The target, a DNA-binding response regulator of the OmpR family from Dyella: MLVVEDRAELRDSLRFLIERHGHEVLLAASAEEGLAVLRARPDVSLLLTDIGLPGLDGWGLARQARVLRGQLPVIYMSGHAGAEWQAQGVPDSAFLAKPFAMDDLLGWMKALLGAAR

The starting design, a 94-residue minibinder: PSLLEELLERVEATEGQKSGRDPADALIFVLGYFKGRAEDDPELRRFLLEMRDELFRRFREIERLPPEEQDRAFYDAFEEVRDRVLREIRRRLQ

Folding the sequences together gives this model.
Amino acid sequence: MLVVEDRAELRDSLRFLIERHGHEVLLAASAEEGLAVLRARPDVSLLLTDIGLPGLDGWGLARQARVLRGQLPVIYMSGHAGAEWQAQGVPDSAFLAKPFAMDDLLGWMKALLGAAR
Amino acid sequence: PSLLEELLERVEATEGQKSGRDPADALIFVLGYFKGRAEDDPELRRFLLEMRDELFRRFREIERLPPEEQDRAFYDAFEEVRDRVLREIRRRLQ
């Protein structure tokens, strides 16, 4: 999966936690870097993105990712409640308020990857 | 609600986890998340990173133990680091 988070220490913690649960993680520090990874790695099966990215935000990243990969599963994460997610989230996406339980992330990954079949 | 008060609440909430691994995973996430939010407090940022890195080191060691010893060892590591974090937060809040 690809994780896009601009705060290095949270990015490192997410990598550690996700890898502990048996998933390969690719990291990006910006939306632009995340798009470059998506172009270079067609085997990326899911996008986990922070919304509050500097420059191109997570809403914009997800829309452009869906142009590249029309059914790419997307999970948004934010330090705020998800009030804007219904209006701005790409279709068939999920939302997690930070800090979130790993079981909630793993549950959405299973549901979204299962639906992509 | 101040950053320290929010951090205290989230660290205290990790204690309610049942499994020996889940509380430690929650604490790692909280430490990384609040370190990023403490931009104006370099001493707190350094402390939170040190505590998270301590958990990373302990987890790598524990994963080498026999499986039947791991859950207790994860819980012991969590409890020790959580107590250090709580003491420092409470000291800063007075």

The site combined a helical stretch of the target, from E9 to H21, with the loop from K98 to A101 and the helical residues M102 and D103. Hydrophobic side chains such as L10, L14, F16 and L17 lay among charged ones, including R7, E9 and R20. The binder met this surface mainly with its second and third helices. All structures and outcomes here came from computation, and none was measured in the laboratory. Each variant was made from the best design up to that point, called the parent, and compared with it.

D25F replaced a helix 2 aspartate that lay against target L17, formed a salt bridge with R20 and hydrogen-bonded to H21. As I read the prediction, it was a loss for binding. The variant could not be placed reliably on the target. A phenyl ring cannot make the aspartate's polar contacts, which probably outweighed any added hydrophobic surface.

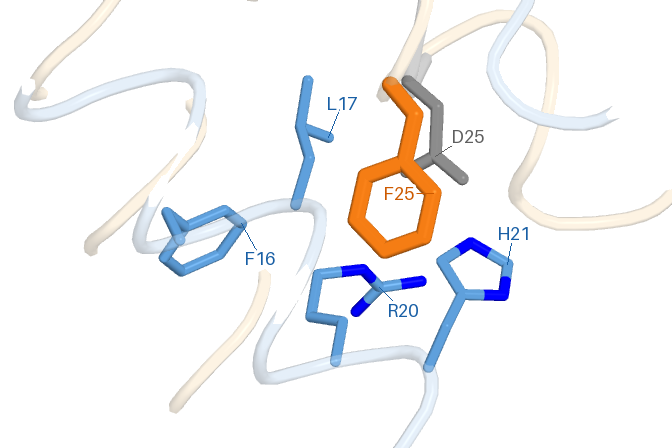
D25F laid onto the parent's pose, with the old side chain gray, the new one orange, and target F16, L17, R20 and H21 blue. These views use one predicted model apiece and draw its polar contacts as dashes; some don't hold up in repeat predictions, and the text doesn't count them.

F56N changed a helix 3 phenylalanine that rested on target F16. Introducing it was predicted to lower binding. No trustworthy complex emerged, perhaps because a small polar amide could not replace the packing of one ring against another.

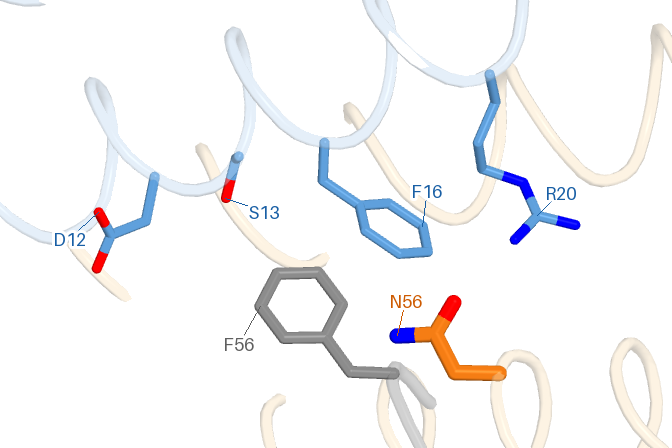
F56N beside target D12, S13, F16 and R20.

In helix 1, R10M replaced an arginine that leaned on target P99. With this substitution engineered in, the binder was modelled as a looser partner. Its position on the target became uncertain. Methionine could in principle pack against proline too, so the original contact did not explain the loss.

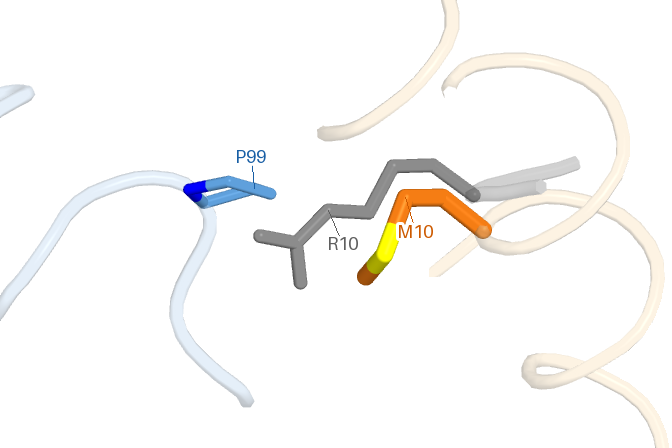
R10M with target P99.

R52Y altered a helix 3 arginine that hydrogen-bonded to target S13 and the backbone of E9. With R52Y, the binder was expected to bind less tightly. The model gave no dependable arrangement for the pair. A rigid phenol probably could not reproduce the bonds made by arginine, which carries several donors on a long, flexible arm.

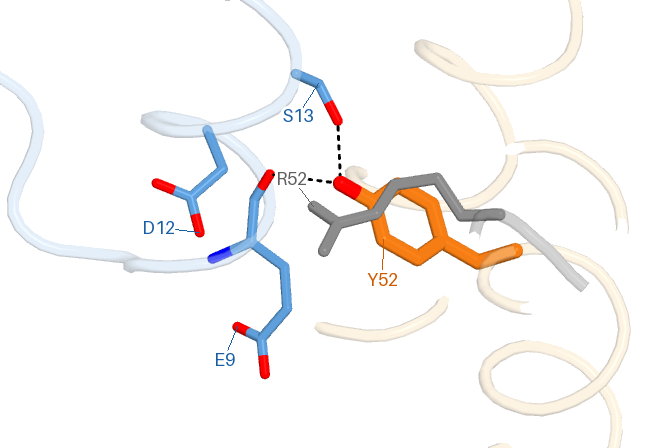
R52Y near target E9, D12 and S13.

F56L put leucine in place of the helix 3 ring that contacted target F16. On the prediction, I called it a loser for binding, and the starting design remained the parent. Again no binding mode was well defined. Taken with F56N, this suggested that hydrophobic character alone was insufficient and that the flat aromatic face mattered.

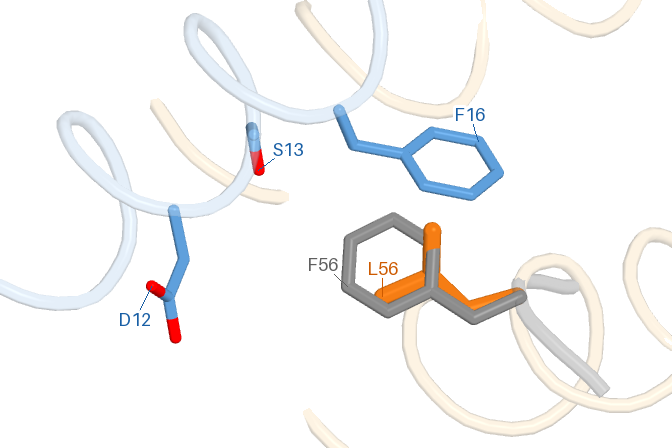
F56L with target D12, S13 and F16.

F29L changed a helix 2 phenylalanine that touched target L10, L14, L17, K98, P99 and F100. I saw it as a predicted gain for binding, and it became the parent. The leucine kept target L14, L17 and F100, gave up the others and reached M102. Elsewhere, binder R21 gained packing and a hydrogen bond with target H21, while binder D25 lost its salt bridge to target R20 and binder Y33 lost contact with target L10. The smaller, branched side chain may have fitted this hydrophobic patch better and let the helix settle differently.

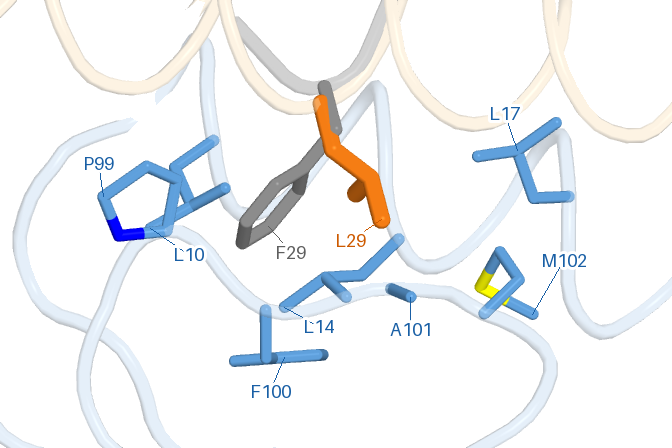
F29L among target L10, L14, L17, P99, F100, A101 and M102.

One turn along helix 2, Y33W replaced a tyrosine lying against target K98 and P99. Introducing it lowered predicted binding sharply. The complex could no longer be modelled with confidence, and the larger indole may have had too little room beside the target's loop.

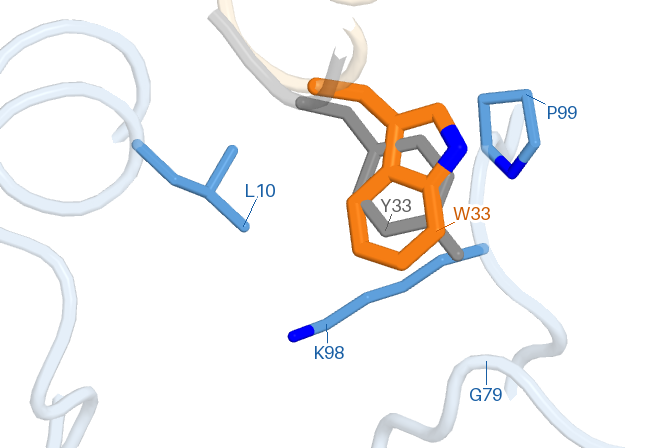
Y33W with target L10, G79, K98 and P99.

F59Y added a hydroxyl to a helix 3 ring that contacted target F16. In the model, the target found this variant a tighter partner, and the substitution was carried forward. The tyrosine kept F16 and also reached target L17. No hydrogen bond to the target appeared for the hydroxyl, so broader packing was the likelier reason.

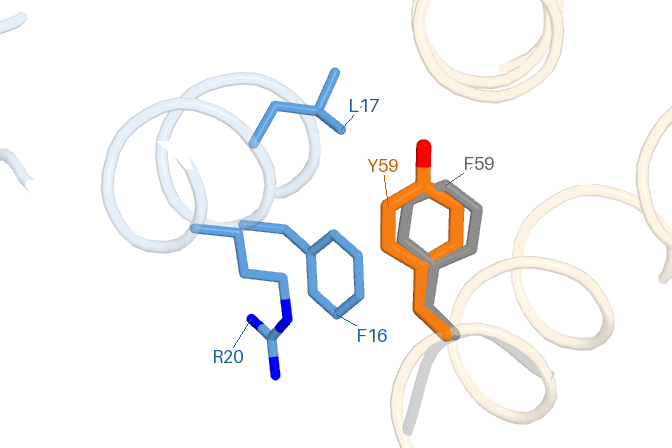
F59Y beside target F16, L17 and R20.

R21F replaced a helix 2 arginine that rested on target H21 and hydrogen-bonded both to it and to the backbone of target R20. With R21F, the binder was expected to bind far less tightly. No reliable placement was found. Phenylalanine offers a packing surface but no donors, so the lost hydrogen bonds were a plausible cause.

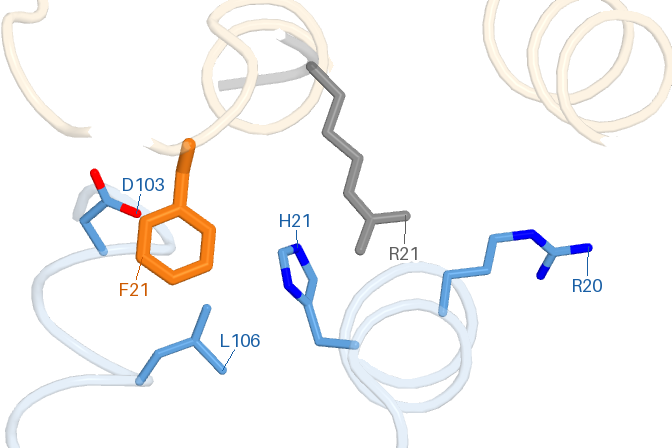
R21F laid onto the parent's pose, with target R20, H21, D103 and L106.

E63D shortened a helix 3 glutamate that packed against target R20 and formed a salt bridge with it. I counted it a predicted loser for binding. The aspartate kept the bridge but not the packing. Binder Y59 moved from target L17 to R20, and binder D25 lost its hydrogen bond to target H21. Although binder R60 no longer sat near the like charge of target R20, the shorter reach seemed to disturb more than it relieved.

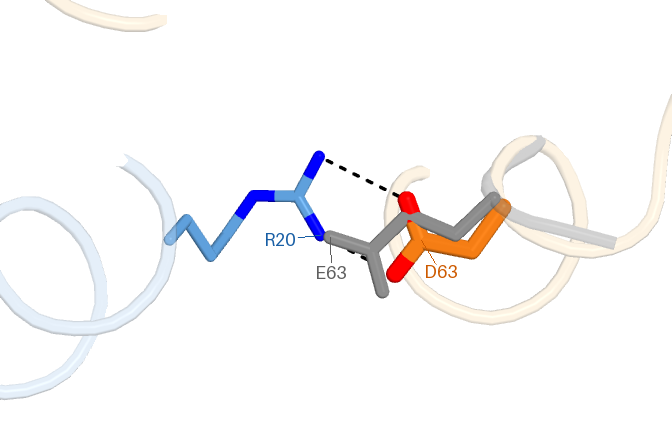
E63D with target R20.

F56Y placed a hydroxyl on the helix 3 phenylalanine facing target F16. To my eye, the computed result was a non-event for binding, and the parent kept F56. The tyrosine retained F16 and hydrogen-bonded to target D12, which also gained a salt bridge from binder R52. Keeping the ring apparently preserved what mattered, while the new polar contacts may only have repaid the cost of displacing water.

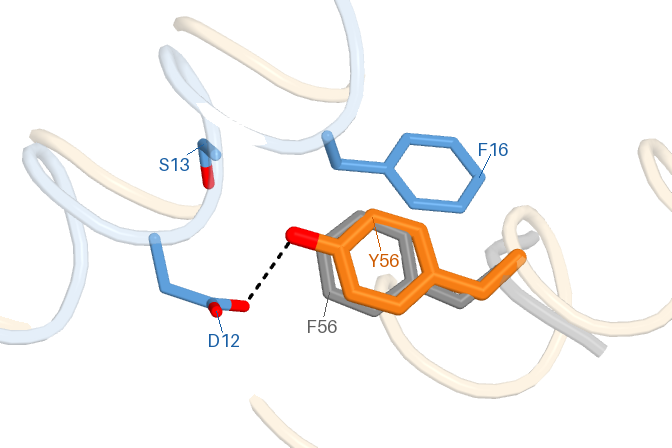
F56Y near target D12, S13 and F16.

I28F exchanged a helix 2 isoleucine that sat against target S13, F16 and L17. Introducing it was predicted to lower binding greatly. The model could not settle on a convincing complex. The isoleucine probably filled a close-fitting space against the target's helix, where a phenyl ring would hold the proteins apart.

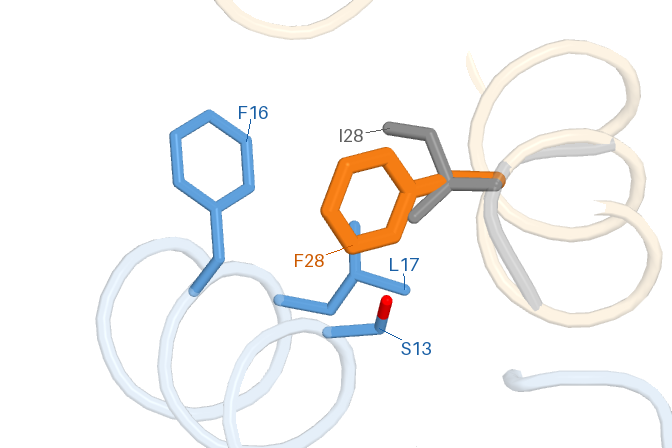
I28F laid onto the parent's pose, with target S13, F16 and L17.

D22S replaced a helix 2 aspartate that lay close to target D103. With it engineered in, the binder was modelled as a much tighter partner, and this variant became the parent. The serine hydrogen-bonded to D103. The likely explanation was that repulsion between neighboring carboxylates had given way to an attractive contact from a small, neutral donor.

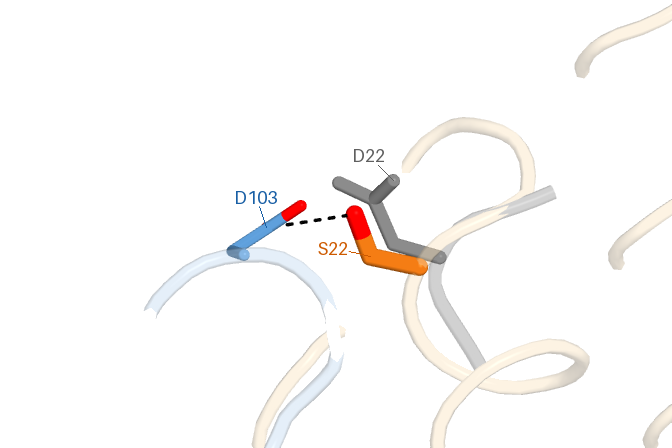
D22S beside target D103.

Q17F changed a glutamine in a binder loop that only grazed target A101. With Q17F, the binder was expected to bind much less tightly. The phenylalanine lay against target R7, in a different part of the site. That contact alone did not explain so large a loss, though the ring may have favored a poorer arrangement.

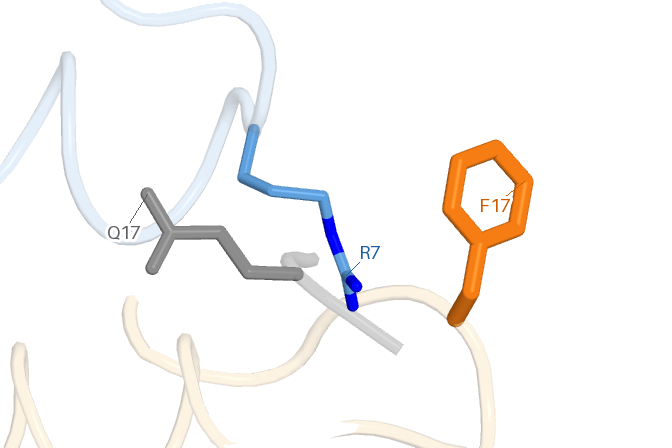
Q17F with target R7, the parent binder laid onto the new pose.

Y33F removed the hydroxyl from the helix 2 tyrosine that touched target K98 and P99. Going by the model, I called it a loser for binding. The phenylalanine kept those contacts, but the binder shifted on the target. Together with Y33W, this suggested that tyrosine's size and polar tip both helped seat the helix, although no hydrogen bond to the target accounted for the preference.

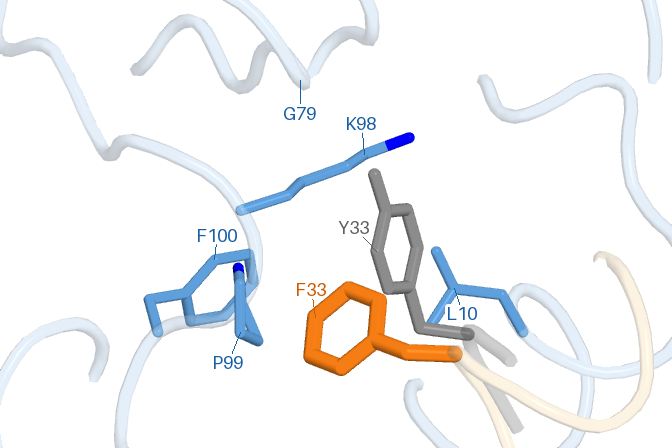
Y33F among target L10, G79, K98, P99 and F100.

K35A trimmed a helix 2 lysine that lay against target E9 and formed a salt bridge with it. As I saw the prediction, this was a large gain for binding, and it was kept. The alanine still touched E9, without the bridge. Binder I28 gained a backbone hydrogen bond to target S13 and packing against F16, and binder Y33 regained target L10. Removing the long side chain may have let helix 2 sit more snugly, and in this complex target E9 had a salt bridge with binder R45.

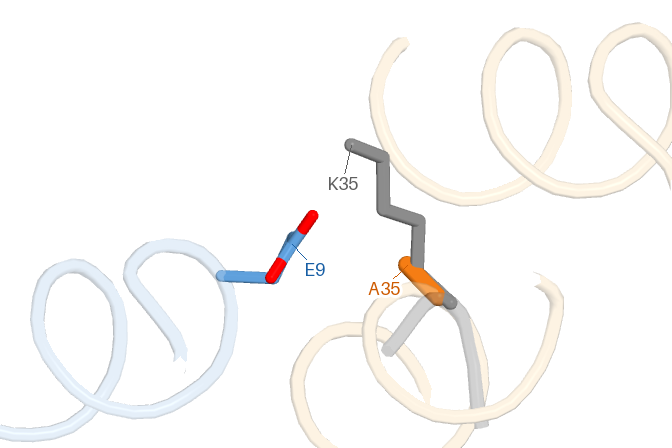
K35A with target E9.

The best design, D22S+F29L+K35A+F59Y, had a confidently modelled interface and was predicted to bind far better than the start: PSLLEELLERVEATEGQKSGRSPADALILVLGYFAGRAEDDPELRRFLLEMRDELFRRYREIERLPPEEQDRAFYDAFEEVRDRVLREIRRRLQ

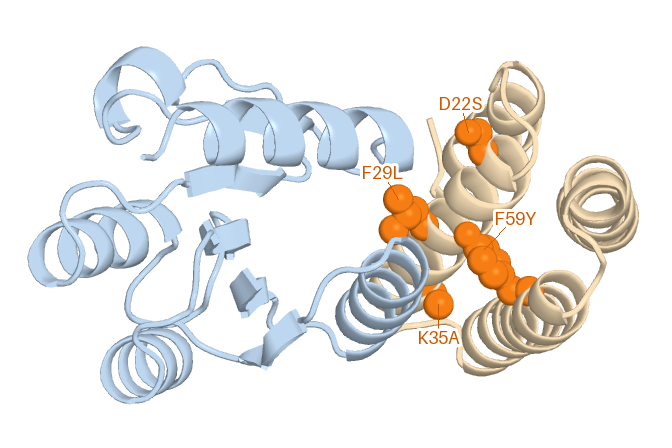
The whole final complex, with the target pale blue, the binder pale orange and the side chains that differ from the start as orange spheres.

The predictions favored a closely fitted hydrophobic center on binder helix 2: isoleucine at 28 against target S13, F16 and L17, leucine at 29 against L14, L17, F100 and M102, and tyrosine at 33 against L10, K98 and P99. On helix 3 they favored aromatic rings around target F16, with phenylalanine or tyrosine at 56 and tyrosine at 59. Small side chains did better at 22, where serine bonded to target D103, and at 35, where alanine faced target E9.

Around that center, the predictions favored keeping binder R21 and D25 for target H21, R52 for target S13 and the E9 backbone, the full length of E63 for target R20, and R10 beside target P99. They argued against an acid next to target D103, larger rings at binder 28, 29 or 33, losing the ring at 56, and aromatic replacements for the polar residues at 17, 21, 25 and 52. Salt bridges alone were a poor guide to predicted binding, since one variant gained a bridge without benefit and another gave up its lysine bridge and improved greatly.